# Reshaping a helical minibinder against a NifU C-terminal domain

How can a binder cover an oily surface while accommodating the charges around it? This site, on a bacterial NIF system FeS cluster assembly NifU C-terminal domain-containing protein, is a mostly helical patch of aliphatic side chains bordered by acids, arginines and hydroxyl groups.

The target sequence is: MQEQVEATIEVIRPALQADGGDIVLHKVNEDTGIIEVELTGACVGCPASSHTLKAGIERIMRDRIDGVTEVINIADDAAAEAIDA

The starting 71-residue minibinder is: SRLRMLELIHSIVKEVIEIFQDMLNEFIAAGEAESPPGQFFKRFLKHARVVHVQLKRAVRREKRKLGLPPQ

This is the structural model for those sequences.
């Protein structure tokens, strides 16, 4: 699972970087199938763009990688946690 | 092998394009093609299609080196 997730991200990353963004892999939970990434940069400054990009990545990984159930953008989680703090 | 790695990457890029094109088509149908997310997907797909062409060419070159059919 880990290597296939990494390969998929490396395919996507150059196109994001060309548009001023980036994607960073933070965690692959092989037990739950949850993939944690961080979407950064100007290309994801709009919440609709980051949500749509996350949904597309999730669809790609679930289709190609057995056991993947969900992709989480931790930038959204970190923002939510900062508000609650 | 190099050929197997190139074919794997090529298949990933192809699927990424298909999925993101479908999502962009939904934006177009909703009249949102010129919105910030719609324009982002257009640029993303433009880059991804260039990479796809380069990968197809790299796979053909590797098959030629190995004496395999160029398909």

All structures and outcomes here are computed predictions, untested by experiment. Each round changes the reference, meaning the best design so far. Headings name binder residues, and target residues are always marked as such.

## Round 1: valine in place of Ile12, histidine in place of Phe44

On the binder's first helix, Ile12 rests against target Ala7, Thr8, Val11 and Arg64. On its second, Phe44 covers target Ile12, Ala15 and Leu16. Altering both loosens the predicted grip. No reliable bound arrangement emerges, and either loss of hydrophobic surface could be responsible.

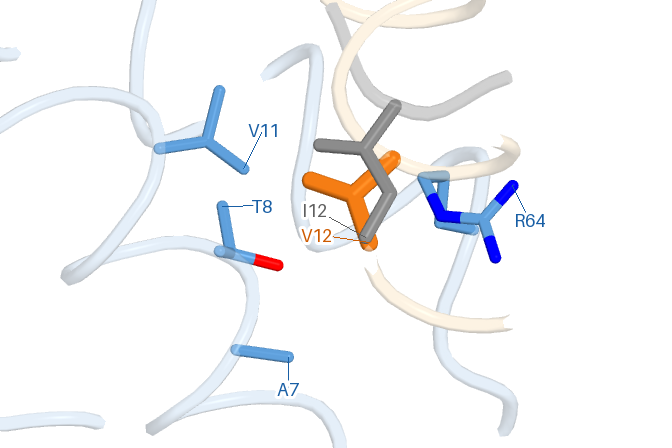
Valine (orange) in place of Ile12 (gray), with target Ala7, Thr8, Val11 and Arg64 (blue). These views use one predicted model apiece and draw its polar contacts as dashes; the discussion ignores those that don't recur across predictions.

## Round 2: valine in place of Leu8

Leu8, on the first helix, only grazes target Arg64. Introduced here, valine roughly conserves predicted affinity, and the reference stands. Valine grazes the same arginine, suggesting that little depends on this contact.

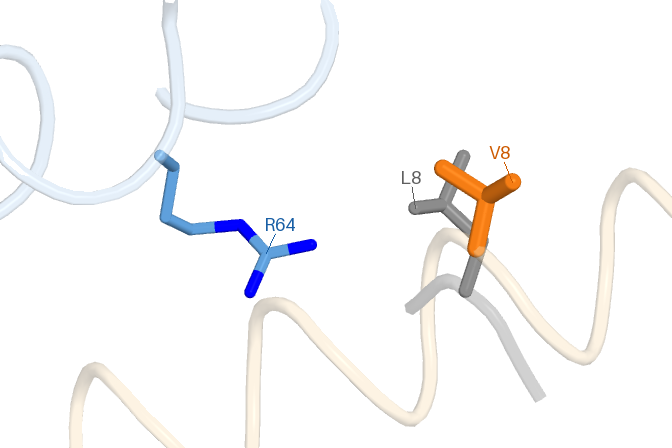
Valine in place of Leu8, near target Arg64.

## Round 3: tryptophan in place of Ile12, tyrosine in place of Arg43

Ile12 sits among target Ala7, Thr8, Val11 and Arg64, while second-helix Arg43 forms a salt bridge with target Asp19. The variant shows greatly reduced binding in the prediction. It cannot be placed with confidence, but crowding by tryptophan and loss of the charge pair are both plausible causes.

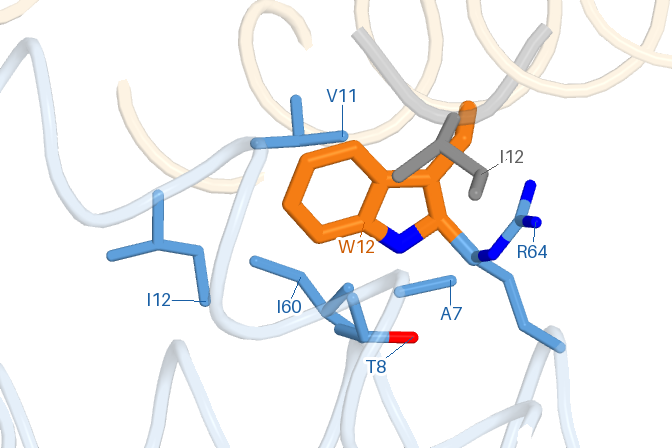
Tryptophan in place of Ile12, near target Thr8, Val11 and Arg64.

## Round 4: phenylalanine in place of Ser11, alanine in place of Val16

On the first helix, Ser11 hydrogen-bonds to target Arg64 and Val16 touches target Ile60. Modelling this pair suggests poorer binding. The new contacts are uncertain, though phenylalanine lacks serine's hydroxyl and alanine may leave a gap.

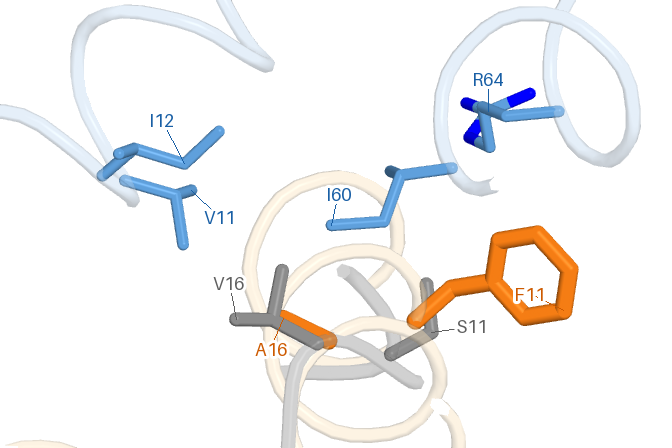
Phenylalanine in place of Ser11 and alanine in place of Val16, near target Ile60 and Arg64.

## Round 5: aspartate in place of Glu15, arginine in place of Glu18

First-helix Glu15 pairs with target Arg64 but also lies against the like-charged target Asp63. Glu18 has no steady partner. With both changes, the complex is predicted to form more readily, and this becomes the reference.

Asp15 keeps the salt bridge and no longer presses on target Asp63, though it remains nearby. Arg18 makes no lasting contact in this model. Reduced repulsion may explain the gain, but neither change can be credited alone.

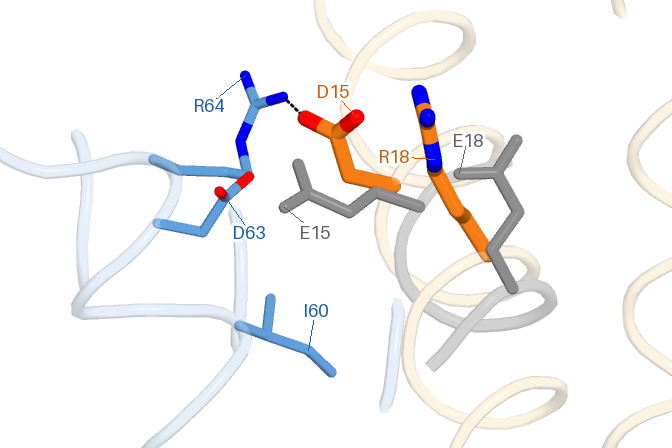
Aspartate in place of Glu15 and arginine in place of Glu18, near target Asp63 and Arg64.

## Round 6: tryptophan in place of Ser11

In the new reference, Ser11 hydrogen-bonds to target Arg64 through both side chain and backbone. Once it carries tryptophan, the binder is expected to hold more loosely. The ring merely brushes that arginine, so the lost bonds are the likely cost.

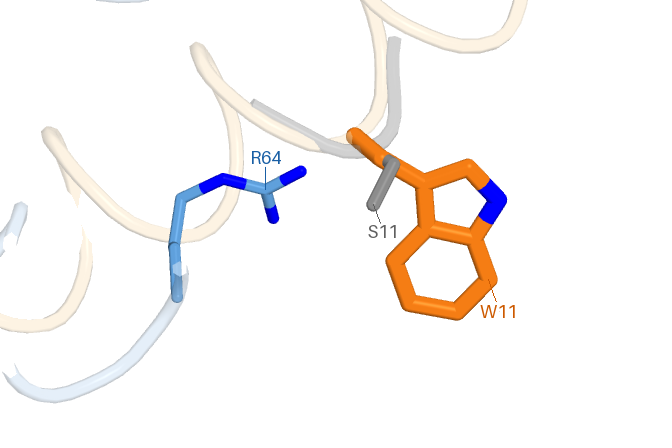
Tryptophan in place of Ser11, beside target Arg64.

## Round 7: leucine in place of Ile19, glutamate in place of Phe20

Midway along the first helix, Ile19 meets target Arg59, Ile60 and Asp63, and Phe20 covers target Leu53, Gly56 and Ile60. Altering them greatly loosens the computed grip, leaving no dependable model of the complex. Burying glutamate's charge on an oily surface is probably costly, although leucine may contribute.

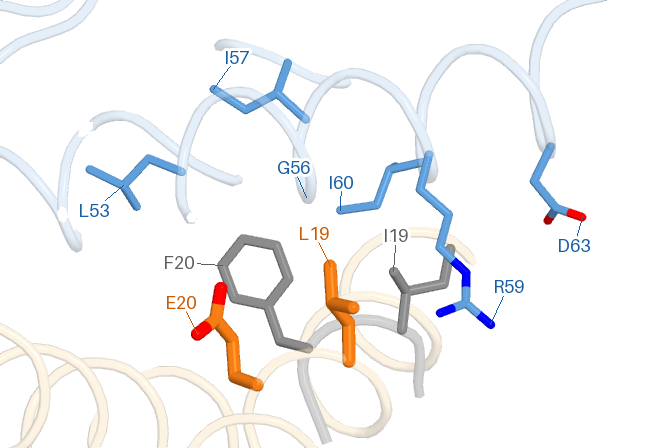
Leucine in place of Ile19 and glutamate in place of Phe20, near target Leu53, Gly56, Arg59 and Ile60.

## Round 8: histidine in place of Pro37, valine in place of Phe44

On the second helix, Pro37 touches target Ala48 and Thr52, and Phe44 touches target Ile12 and Ala15. Introduced together, the changes compromise predicted affinity. His37 gains hydrogen bonds to target Ser49 but leaves target Thr52, while Val44 no longer reaches target Ile12. The lost packing may outweigh the new bonds.

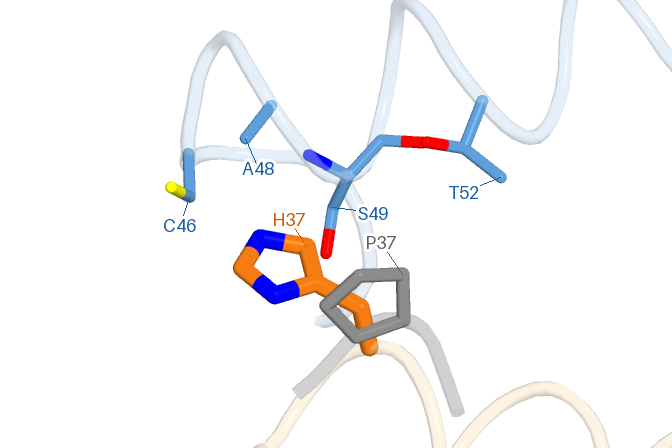
Histidine in place of Pro37, near target Ala48, Ser49 and Thr52.

## Round 9: glutamate in place of Phe44

Phe44, lying on target Ile12 and Ala15, now changes alone. The variant shows reduced binding in the model. Glu44 loses target Ile12 and sits near target Asp19, apparently trading hydrophobic contact for repulsion between acids.

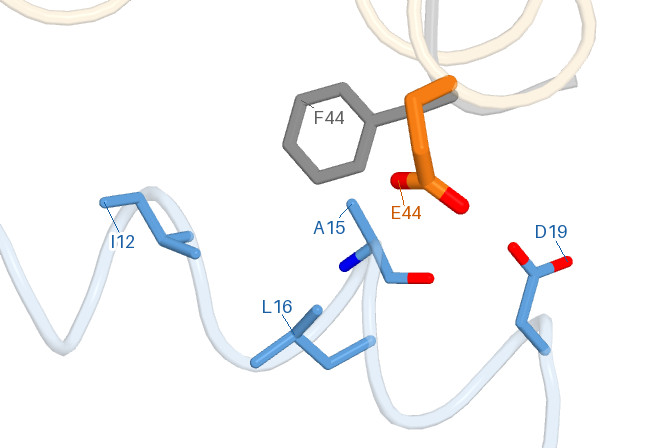
Glutamate in place of Phe44, near target Ile12, Ala15 and Asp19.

## Round 10: asparagine in place of Phe27, tyrosine in place of Pro37

Phe27 and Pro37 reach target Thr52 from different helices, and Pro37 also meets target Ala48. The calculation suggests poorer binding for this pair. Tyr37 keeps proline's partners and adds target Ser49, whereas Asn27 loses steady contact. Removing the phenyl ring may be the cost, but tyrosine's effect cannot be separated.

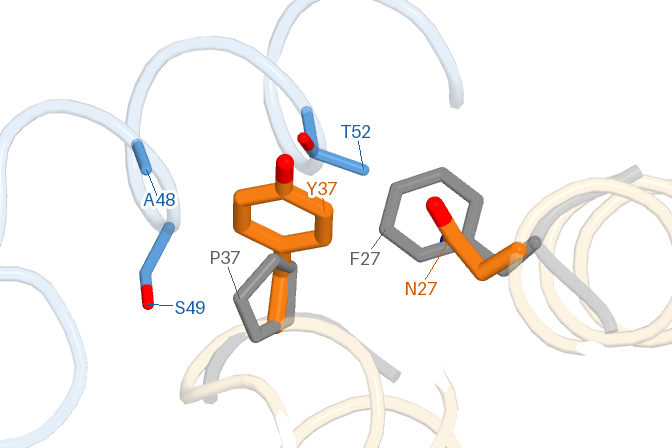
Asparagine in place of Phe27 and tyrosine in place of Pro37, near target Ala48, Ser49 and Thr52.

## Round 11: methionine in place of Ile9

First-helix Ile9 scarcely reaches target Val11. With methionine, the complex is expected to form more readily, and the change joins the reference.

Met9 lies against target Glu10 and Val11. Nearby, Arg4 forms a salt bridge with target Glu3, Met5 touches that same residue, and Leu8 meets target Ala7. The longer, flexible side chain seems to settle this end of the helix, although some contacts farther along lapse, including Glu26's salt bridge to target Arg59.

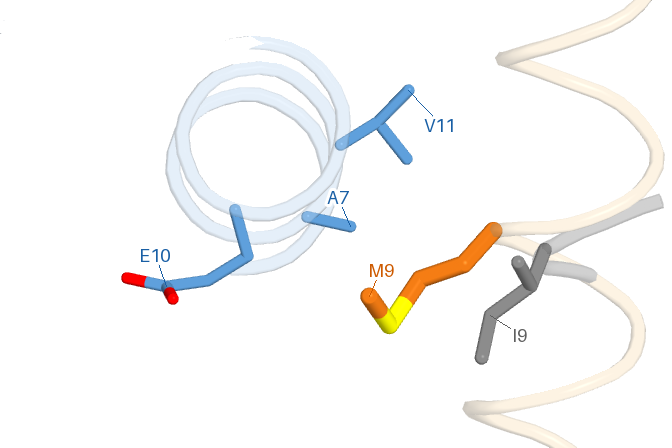
Methionine in place of Ile9, near target Ala7, Glu10 and Val11.

## Round 12: leucine in place of Phe41

Second-helix Phe41 leans on target Thr52. Once it carries leucine, the binder is predicted to bind far more tightly, making this the reference.

Leu41 keeps the same partner, while Pro36 gains a backbone hydrogen bond to target Ser49 and Pro37 gains contact with target Thr52. A smaller hydrophobic side chain may let the start of this helix sit closer.

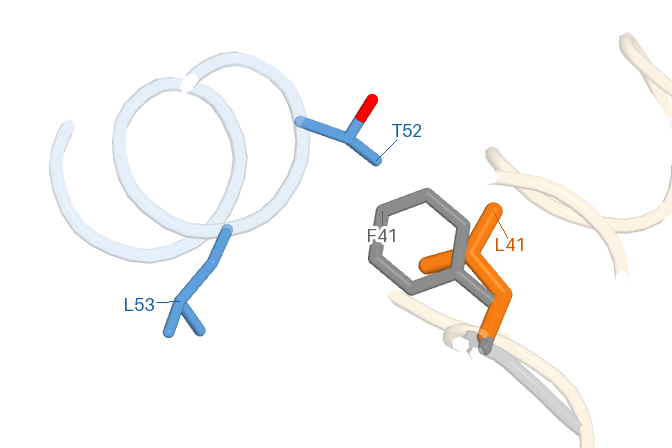
Leucine in place of Phe41, near target Thr52 and Leu53.

## Round 13: tyrosine in place of Val13

First-helix Val13 touches target Val11. Altering it to tyrosine sharply loosens the modelled grip. Tyr13 adds a hydrogen bond to that residue's backbone, but Arg4, Met5 and Leu8 lose their hold on target Glu3 and Ala7. The ring probably wedges the helix end away.

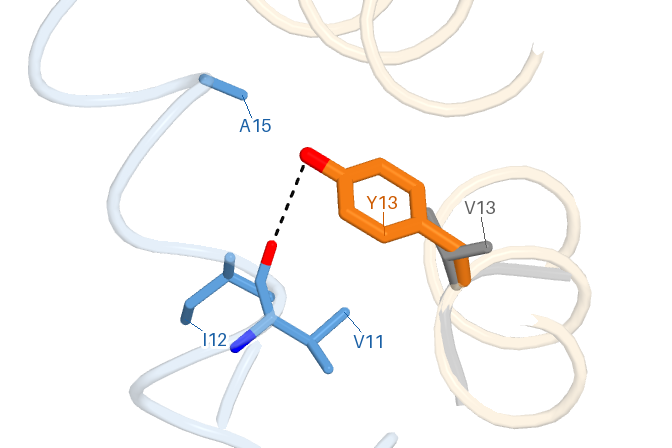
Tyrosine in place of Val13, near target Val11, Ile12 and Ala15.

## Round 14: valine in place of Glu26

Glu26, late in the first helix, now only skims target Arg59. Introducing valine leaves predicted affinity about level, and the reference stands. Val26 has no steady partner, as suits a peripheral position. Elsewhere, Arg18's salt bridge to target Asp63 disappears, but so does Asp15's unfavorable approach to that acid, perhaps offsetting it.

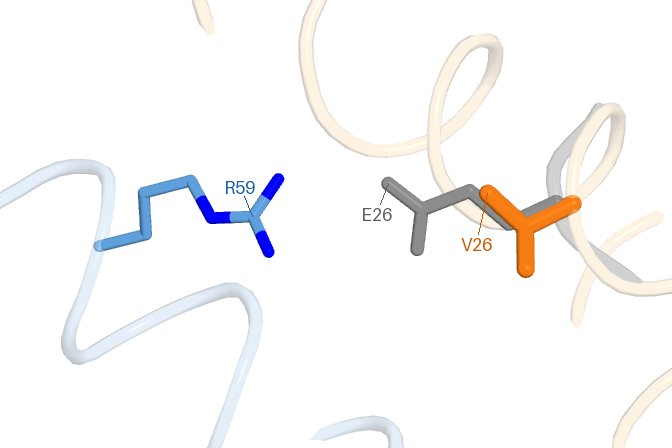
Valine in place of Glu26, near target Arg59.

## Round 15: lysine in place of Pro36

Pro36 makes the backbone hydrogen bond to target Ser49. The lysine variant shows essentially unchanged binding in the prediction and is not kept. Lys36 instead touches Cys46 in a target loop, apparently an even exchange.

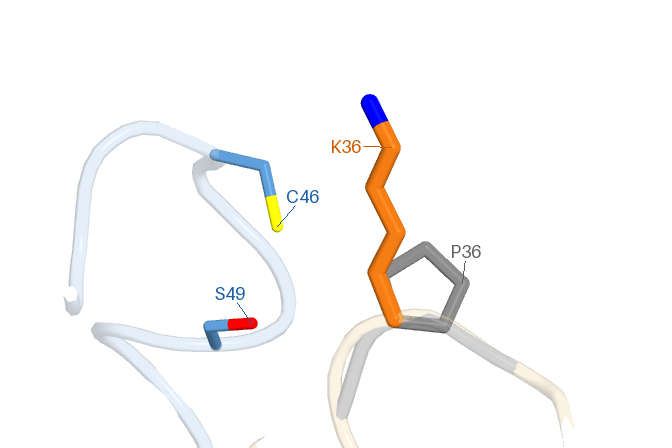
Lysine in place of Pro36, near target Cys46 and Ser49.

## Round 16: threonine in place of Ile12

The binder's Ile12 still nestles among target Ala7, Thr8, Val11 and Arg64. Modelling threonine suggests poorer binding. Thr12 hydrogen-bonds to target Arg64 but loses target Ala7. The new bond probably fails to repay the lost hydrophobic surface and the cost of stripping water from a hydroxyl.

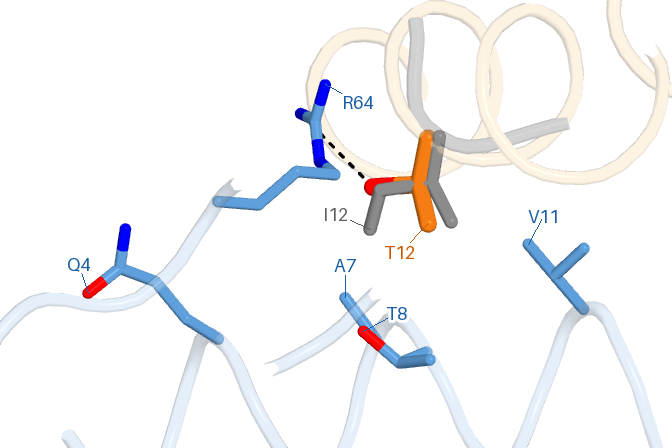
Threonine in place of Ile12, near target Ala7, Thr8, Val11 and Arg64.

## Round 17: tyrosine in place of Val16

Val16 rests on target Ile60. With tyrosine, the complex is predicted to form much less readily. Tyr16 additionally reaches target Thr8, Val11 and Ile12, hydrogen-bonding to the threonine's backbone, yet Leu8 loses target Ala7 and Met9 loses target Glu10. As at binder position 13, extra bulk seems to displace neighbors.

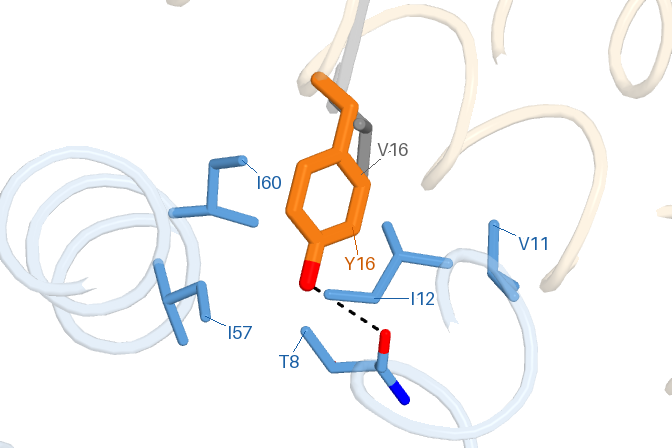
Tyrosine in place of Val16, near target Thr8, Val11, Ile12 and Ile60.

## Round 18: asparagine in place of Pro70

Pro70 lies in the binder's tail, without a steady target partner. With asparagine there, the binder is expected to bind much as before, and the reference stays. Asn70 is likewise unengaged, which probably explains the indifference.

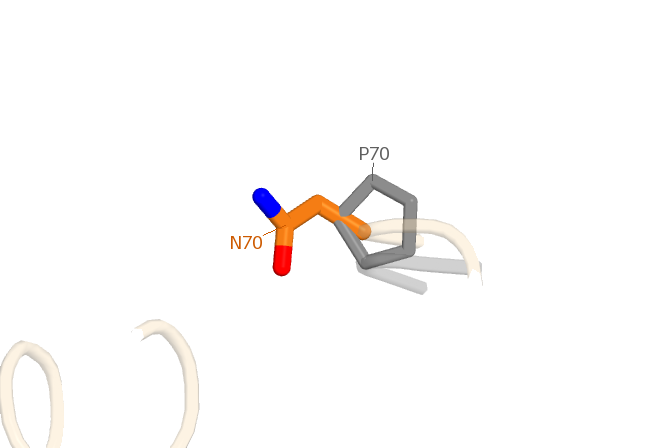
Asparagine in place of Pro70, with no target residue close enough to draw.

## Round 19: tryptophan in place of Ile12

The binder's Ile12, against target Ala7, Thr8, Val11 and Arg64, now becomes tryptophan with Arg43 intact. The predicted grip is thereby greatly loosened. Trp12 reaches target Gln4 and Ile65 but abandons target Ala7 and Val11, suggesting that the ring is too large for isoleucine's seat.

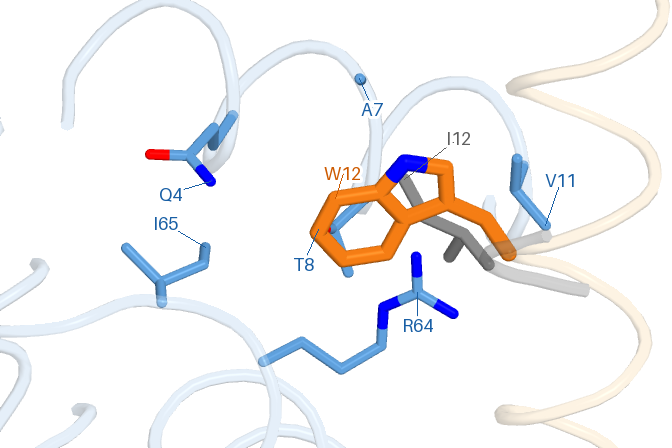
Tryptophan in place of Ile12, near target Gln4, Thr8, Arg64 and Ile65.

## What this target wants from a binder

The best design is the reference from round 12: SRLRMLELMHSIVKDVIRIFQDMLNEFIAAGEAESPPGQFLKRFLKHARVVHVQLKRAVRREKRKLGLPPQ

It carries methionine in place of Ile9, aspartate in place of Glu15, arginine in place of Glu18 and leucine in place of Phe41. Its predicted binding is far better than the starting design's, and its interface is modelled with confidence.

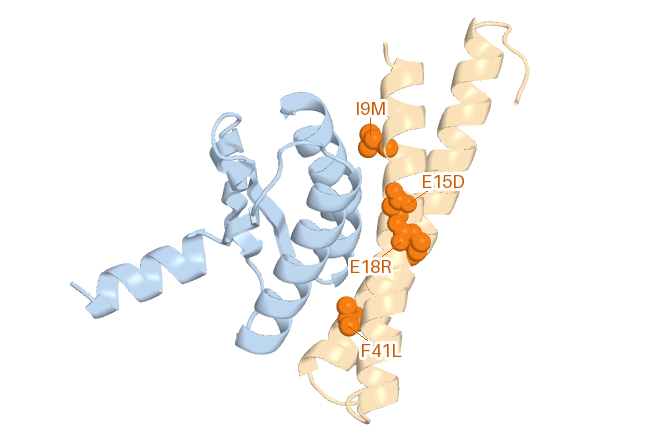
The final complex, with the target pale blue, the binder pale orange and the changed side chains as orange spheres.

The predictions favor a hydrophobic face with carefully sized side chains. On the first helix, that means flexible Met9 and compact Ile12, Val13 and Val16 along target Val11 and Ile60. On the second, it means leucine rather than phenylalanine at position 41, against target Thr52, and Phe44 over target Ile12, Ala15 and Leu16. Ile19, Phe20 and Phe27 extend this face, although they change only in pairs, so their individual worth is uncertain.

Around the edge, the favored design offers complementary polar groups: Ser11 and Asp15 for target Arg64, Arg18 for target Asp63, Arg4 for target Glu3, and Arg43 for target Asp19. Binder positions 8, 26, 36 and 70 tolerate the replacements tried.

The predictions disfavor large aromatic rings at binder positions 11, 12, 13 and 16, a small polar residue at 12, and an acid at 44 or, probably, 20. On this surface, a new hydrogen bond does not appear to compensate for disturbed hydrophobic packing.